A nanobody against a UrcA family protein

A lone tyrosine lies among the aliphatic and charged side chains of a helical site on the UrcA family protein of Novosphingobium sp. 17-62-19, the target of this work. All structures and outcomes described here were computed, and none was measured in an experiment.

Target sequence: MKFAAALTVAALHLHANAGAREQPATDAEREQAGDTYIGCQIEKARRLDDGLSDAMTIGRAIAASCRTEMENLARVLAKGEKRDRVRLLVIDRLASHAAQDASVVVLLERKRRTDPGMRQ

Starting nanobody: EVQLVESGGGLVQPGGSLRLSCAASDYPLEIYSVGWYRQAPGKGREFVAAISTGGSTKYADSVKGRFTISRDNSKNTVYLQMNSLRAEDTAVYYCAASLGSLSRFLYWGQGTQVTVSS

Structure prediction before any mutation:
């Protein structure tokens, strides 16, 4: 777990540094990358939640399954950002909280399934 | 986990002003789109204002020209400046955050009460 998370962070730092010389992403590009990552989390929550495992266990599996989408979001957020500390903060937050963020998605999807009034 | 805390609500006269704050500790709001929503008693939750990670803003028609959303990433805080308040602005105000658009999966605060009354 921590070893895999450390490798992910190092890969993200390399991508972020390459992107620092580019034009900043547009709001639409940032939102699309974020929506794609969230969409992966929701899809995997729906497929992986057996109703028996705790949400963090499923969240860790989702984080592994959605790593590509998370890395793309990190790259998009870092695009054109010249401040090293801001780039690293973004990468560290996304990578270090990926499983926890996914576990929240699991819990919200469980609530949506059991409460029809919360459906769109 | 991710927690958003609203503050700055209160009782104010019509025509008055309030500034709401949305803060997160140990949580970099700068990577999220942030929105303000409100819910009056007996009504559904409605959109008020939003600010993107890039600083672009949107407002509901009912508040445009009176409310201003802003963010200060150095303070990890989003503000809603509410001017020319009216009785119909009375509601619980919630901030919300999403890694994507505000139409997709949101983290919510617990809300702060705004009451506009003579």
């Amino acid at each position: 777990m921590k070893f895999a998370a450390a490798l992910t962070v190092a890969a993200l730092h390399l991508h972020a540094n390459a992107g620092a010389r580019e034009q900043p992403a547009t709001d639409a590009e940032r939102e699309q990358a974020g929506d794609t990552y969230i969409g992966c989390q929701i899809e995997k929550a729906r497929r992986l939640d057996d109703g028996l495992s705790d949400a963090m266990t499923i969240g860790r599996a989702i984080a592994a399954s959605c790593r590509t989408e998370m890395e793309n979001l990190a790259r998009v957020l870092a695009k054109g950002e010249k401040r090293d500390r801001v780039r690293l903060l973004v990468i560290d937050r996304l990578a270090s909280h990926a499983a926890q963020d996914a576990s929240v998605v699991v819990l919200l999807e469980r609530k949506r399934r059991t409460d029809p009034g919360m459906r769109q | 986990e991710v927690q958003l805390v609203e503050s700055g609500g209160g009782l104010v006269q019509p025509g008055g002003s309030l500034r709401l704050s949305c803060a997160a500790s140990d949580y970099p709001l700068e990577i999220y789109s942030v929105g303000w929503y409100r819910q009056a008693p007996g009504k559904g939750r409605e959109f008020v204002a939003a600010i993107s990670t890039g600083g672009s803003t949107k407002y509901a028609d009912s508040v445009k020209g009176r409310f201003t959303i802003s963010r200060d990433n150095s303070k990890n805080t989003v503000y809603l400046q509410m001017n020319s308040l009216r009785a119909e602005d009375t509601a619980v105000y919630y901030c919300a955050a999403s890694l994507g658009s505000l139409s997709r999966f949101l983290y919510w605060g617990q809300g702060t009460q705004v009451t506009v009354s003579s």

Numbering runs sequentially along each chain, not by an antibody scheme. At the start, binder L99 in the CDR3 loop rested against that tyrosine, target Y37, while CDR1 lay near target R93 and CDR2 near target D27. Each design changed the best binder so far, called the working design.

The first design, I31M+S33Y, replaced an isoleucine lying against target V90 and a serine that grazed target E31. It was inferior by the score and was dropped. No reliable binding pose emerged, so either new CDR1 side chain could have been responsible.

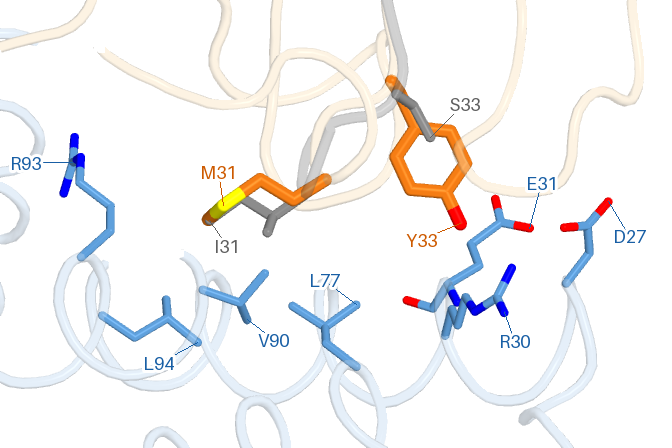
I31M+S33Y near target E31 and V90, with old side chains gray, new ones orange and target residues blue. Throughout, dashed lines are the polar contacts of just the one model drawn; the text goes by what most predictions agree on, which may be fewer bonds.

I31L+G100Y changed the same isoleucine and a CDR3 glycine that skimmed target E31, G34, D35 and I38. The pair was predicted to impair binding severely, and the binder could not be placed with confidence. Glycine lets a loop approach a helix closely, and there may have been no room for a ring.

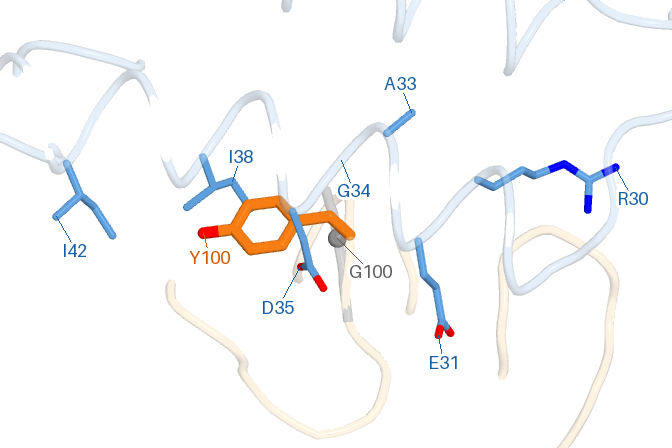
G100Y laid onto the earlier pose, beside target G34, D35 and I38.

G54S+Y107R altered a glycine whose backbone hydrogen-bonded to target D27, and a tyrosine that bonded to target D101 and leaned on V104. The modelled interface improved, and this became the working design. S54 also bonded to target D27, while R107 only brushed target D101 and V104. An added hydroxyl and a positive charge both suit nearby aspartates, but the contacts did not reveal which helped.

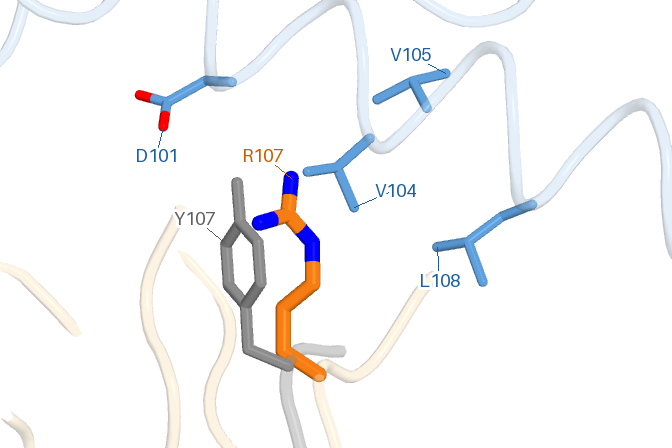
Y107R beside target D101 and V104.

In I31F+R104H, the old isoleucine now lay against target L77 and L94, and the arginine lightly touched target D35, I38, G39 and I42. The modelled interface deteriorated, so neither change was kept. F31 met target L77 and V90, and H104 rested on target D35. These plausible contacts left the decline unexplained.

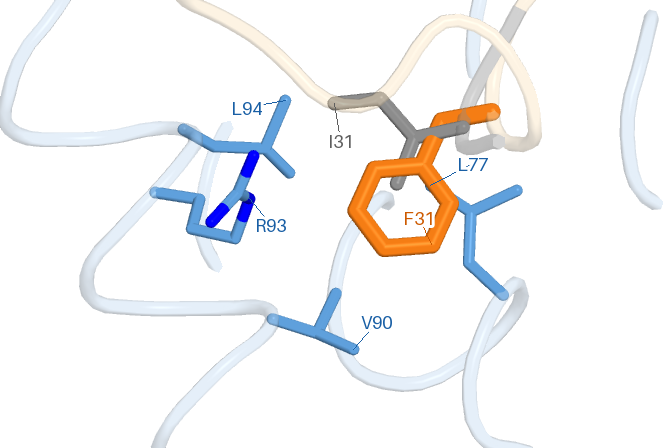
I31F among target L77, V90, R93 and L94.

S56N+F105V exchanged a serine bonded to target D27 and a phenylalanine resting on target I38 and I42. The score was essentially unchanged, and the working design stayed. N56 preserved the hydrogen bond, whereas V105 found no lasting partner, suggesting that the ring had contributed little.

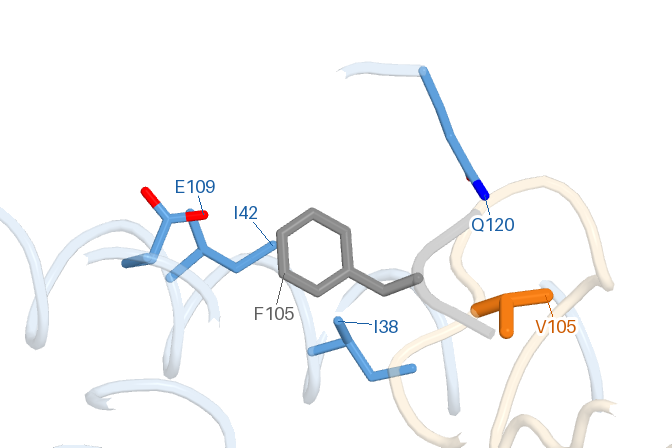
F105V near target I38 and I42.

L99V+F105N changed that phenylalanine along with the leucine nestled among target Y37, L73 and L94. It was far inferior by the score and yielded no dependable pose. The shorter valine may have fallen short of the hydrophobic patch, although polar asparagine was also a poor match for the target isoleucines.

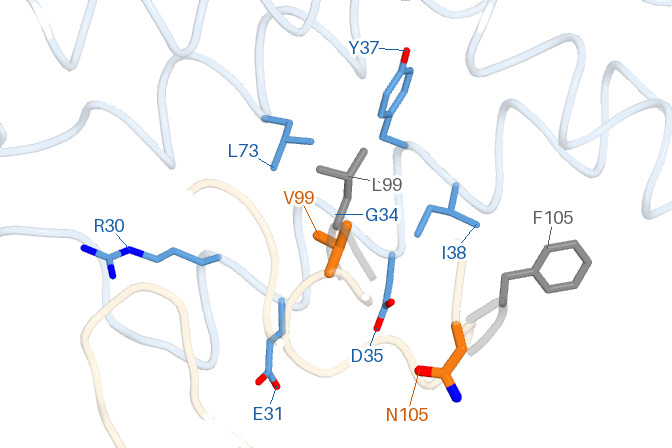
L99V+F105N laid onto the earlier pose, with target Y37, I38 and L73.

S101H+F105Y replaced the same phenylalanine and a serine that touched target E31 and held target D35 through both backbone and side-chain hydrogen bonds. Predicted binding was greatly impaired, with no trustworthy pose. A bulky histidine probably could not reproduce serine's compact grip on the carboxylate, though the two changes were not separated.

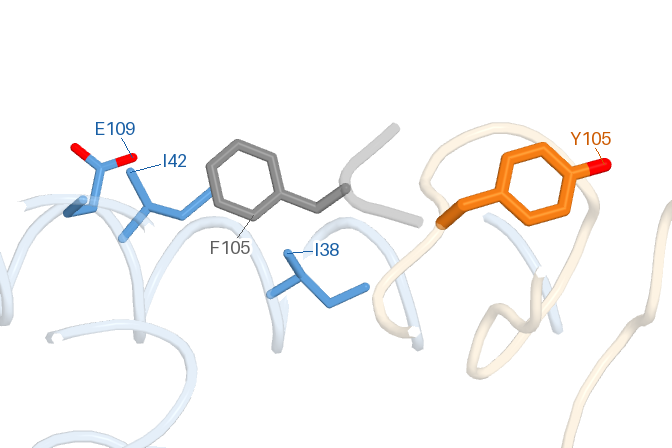
F105Y laid onto the earlier pose, near target I38, I42 and E109.

E30D+S52N involved a glutamate at the fringe of target V86 and a serine bonded to target D27. The design was about level by the score and was not adopted. D30 formed a salt bridge with target R93, N52 kept the hydrogen bond, and binder Y32 and L106 gained contacts with target D101. Extra contacts alone did not make a superior design.

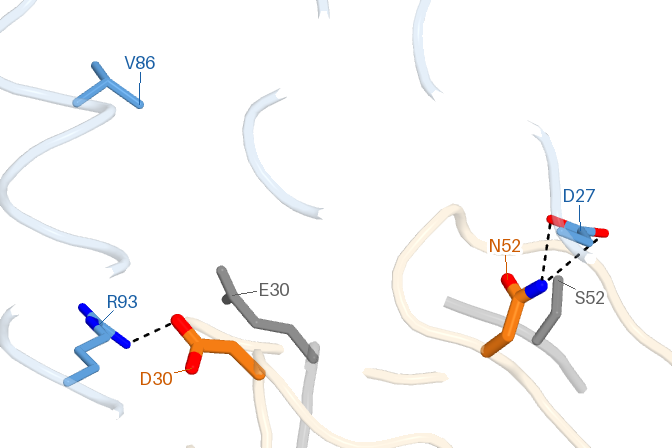
E30D+S52N with target D27, V86 and R93.

Y27W+T53Q enlarged a tyrosine lying against target R93 and H97 and a threonine hydrogen-bonded to target R30. This was predicted to impair binding. W27 only grazed target L89 and R93, and Q53 touched target R30 without the bond. Both larger residues seemed to fit less well, and a new backbone bond from binder S54 to target D27 evidently did not compensate.

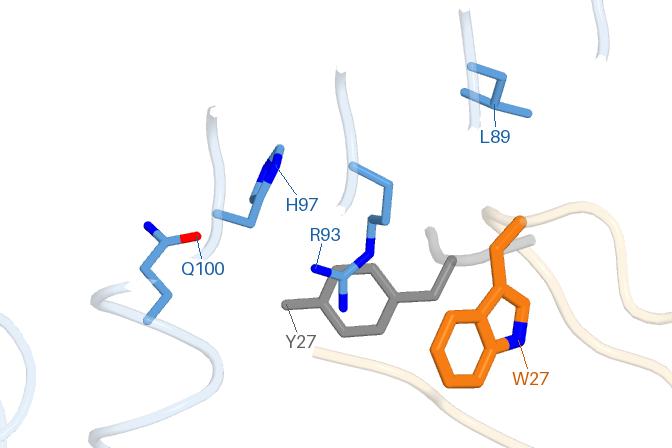
Y27W near target L89, R93 and H97.

S101K+R104L changed the serine gripping target D35 and the arginine loosely bordering target D35 and I38. The modelled interface deteriorated sharply, leaving no credible pose. Lysine might seem a natural partner for aspartate, but serine's short reach and bonding geometry may have mattered more than charge.

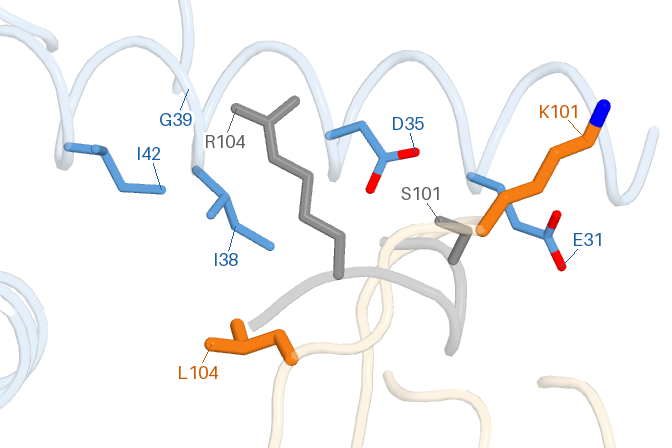
S101K+R104L laid onto the earlier pose, beside target E31, D35 and I38.

Y32F+S54P replaced a tyrosine in faint contact with target R93 and a serine bonded to target D27. By the score it was much inferior, and its placement was uncertain. Proline has neither a hydroxyl nor a backbone NH to offer an aspartate, a likely cost, though the lost tyrosine hydroxyl could also have counted.

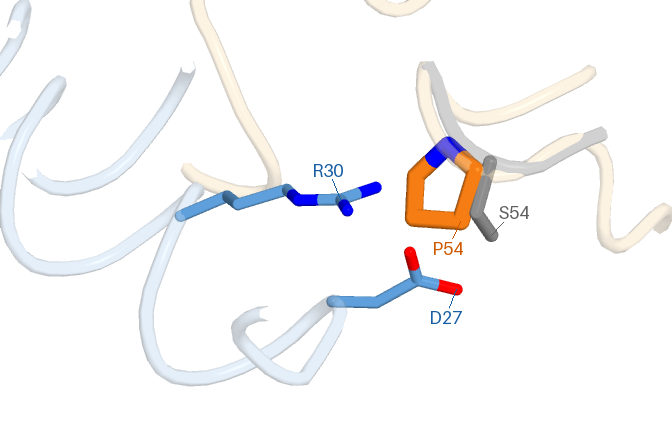
S54P laid onto the earlier pose, near target D27 and R30.

Y27Q+S98W altered the tyrosine on target R93 and H97 and a serine that just reached target I38. It was predicted to impair binding heavily, and no convincing complex formed. Tryptophan may have crowded CDR3, while glutamine gave up a flat packing surface in CDR1.

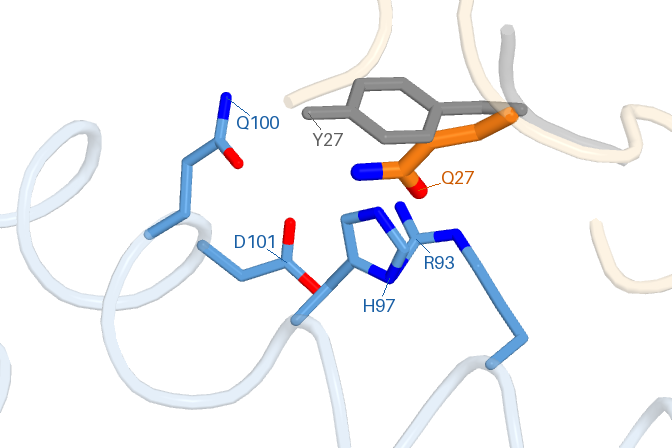
Y27Q laid onto the earlier pose, by target R93 and H97.

S33T+S101N changed two serines, one grazing target E31 and the other holding target D35. The modelled interface deteriorated greatly, without a settled pose. Histidine, lysine and asparagine at binder position 101 had now all accompanied large losses. Each came with another change, but together they suggested a need for serine.

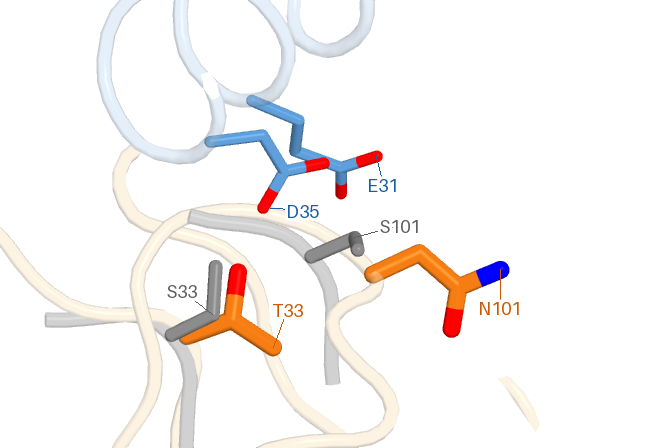
S33T+S101N laid onto the earlier pose, with target E31 and D35.

I31F+S33N replaced the isoleucine on target L77 and L94 and the serine near target E31. It was superior by the score and became the working design. The pose shifted, and F31 spread across target L77, V90, R93 and L94, while N33 still only grazed target E31. Binder Y32 gained a bond to target D101, and L99 traded target L73 for I38. The ring plausibly suited this largely hydrophobic patch, but since I31F had lost alongside R104H, its value seemed to depend on the accompanying change or the pose.

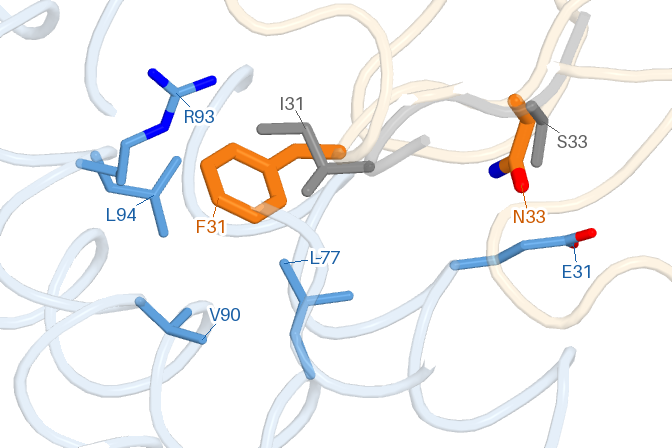
I31F+S33N with target E31, L77, V90, R93 and L94.

R104H+F105Y changed an arginine that by now had no regular partner and the phenylalanine on target I38 and I42. The pair was predicted to improve binding, and both entered the working design. H104 likewise made no lasting contact, but Y105 lay against target I42, L108 and E109 and hydrogen-bonded to that glutamate. Tyrosine suits a hydrophobic patch with an acidic rim, making it the likelier contributor. Its earlier loss therefore probably owed more to S101H.

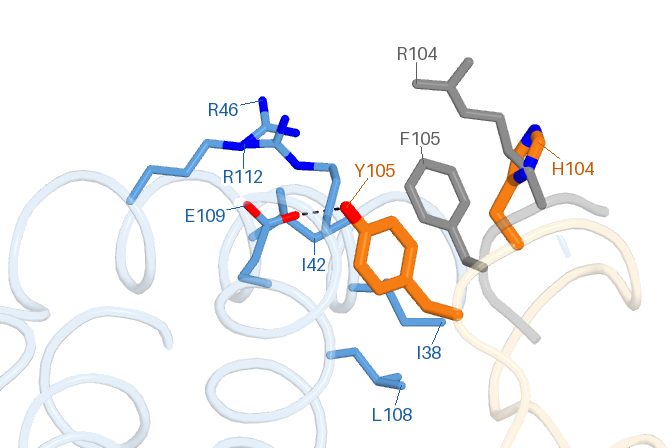
R104H+F105Y near target I42, L108 and E109.

S52T+R107Y altered a serine bonded to target D27 and an arginine that now rested on target V104 and held target D101 by a salt bridge and a bond to its backbone. The result was far inferior by the score. T52 kept its bond and pressed against target D27. Y107 retained both partners without the salt bridge, and binder Y105 lost its packing against target E109. Lost charge pairing or crowding by threonine's methyl was possible, but these modest differences did not explain so large a fall.

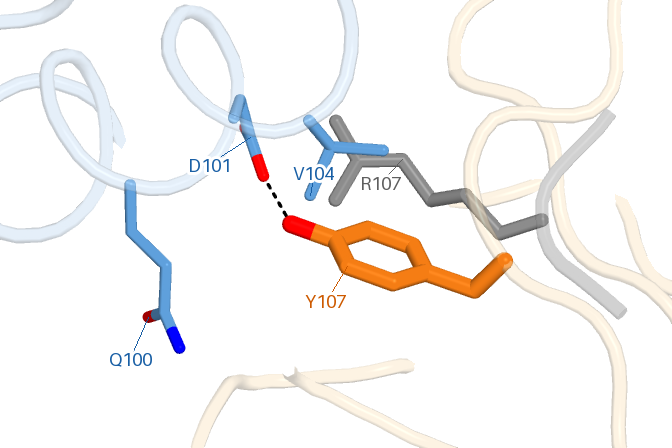
R107Y beside target Q100, D101 and V104.

S56T+S98W replaced another serine bonded to target D27 and the serine at the edge of target I38. Predicted binding was severely impaired, and no pose could be trusted. Both designs containing W98 had fared this way, whereas position 56 had tolerated asparagine, so tryptophan's bulk was the stronger suspect.

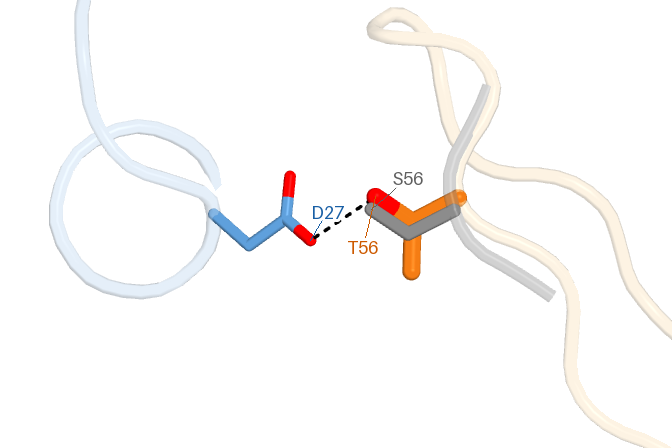
S56T beside target D27.

Y105V+R107Y changed the tyrosine on target I42, L108 and E109 and the arginine paired with target D101. The modelled interface was about as good as before, and the working design was retained. V105 scarcely reached target L108, while Y107 bonded to target D101 and touched V104. Binder H104 gained a bond to target D35 and, with L99, settled against target I38, perhaps offsetting the losses. R107Y was thus tolerable here, which cast more suspicion on S52T in the earlier pairing.

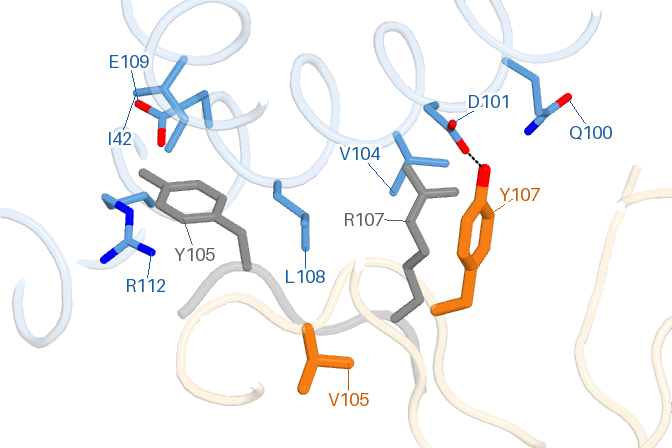
Y105V+R107Y with target D101, V104, L108 and E109.

G100R+Y105E put charges in place of the glycine skimming target G34 and D35 and the tyrosine bonded to target E109. The modelled interface deteriorated drastically. In a shifted pose, R100 formed a salt bridge with target D35 and touched I38, but binder S101 lost its bonds to that aspartate. E105 only brushed target V104 and L108. The arginine apparently displaced a better interaction, and the glutamate may have been repelled by target E109.

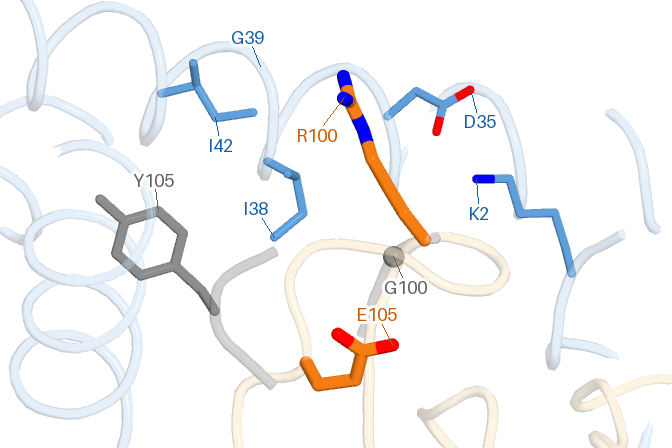
G100R+Y105E with the old binder laid onto the new pose, near target D35, I38 and I42.

The best design overall carried I31F+S33N+G54S+R104H+F105Y+Y107R. It was far superior to the start by the score, and its interface was predicted with confidence.

Final nanobody: EVQLVESGGGLVQPGGSLRLSCAASDYPLEFYNVGWYRQAPGKGREFVAAISTSGSTKYADSVKGRFTISRDNSKNTVYLQMNSLRAEDTAVYYCAASLGSLSHYLRWGQGTQVTVSS

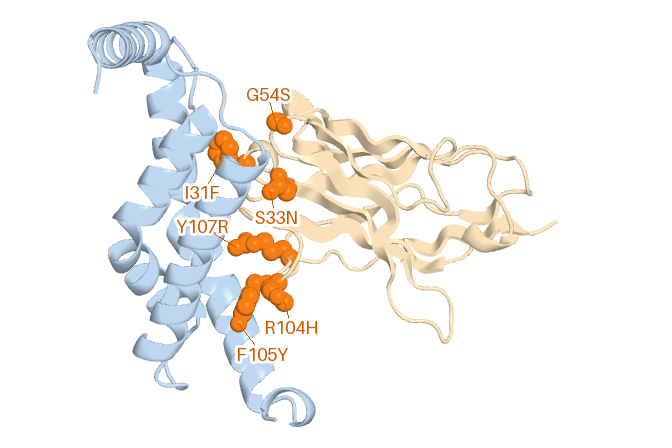
The final complex, with the target pale blue, the binder pale orange and side chains that differ from the start as orange spheres.

The predictions favored small hydrogen-bond donors facing two target aspartates: binder S52, S54 and S56 around D27, and binder S101 on D35. They favored hydrophobic side chains on the nonpolar surface, with binder L99 against target Y37 and L73, and binder F31, in company with N33, across target L77, V90 and L94. Since changes came in pairs, these individual preferences remained inferences.

Around that core, the best model placed binder Y27 on target H97, T53 on target R30, and E30 in a salt bridge with target R93. Binder Y32 and R107 met target D101, and Y105 reached target L108 and E109, although valine at 105 with tyrosine at 107 did about as well. The predictions argued against bulk at binder positions 98 and 100, replacing S101 or Y27, shortening L99, threonine at 52, proline at 54 and an acid at 105.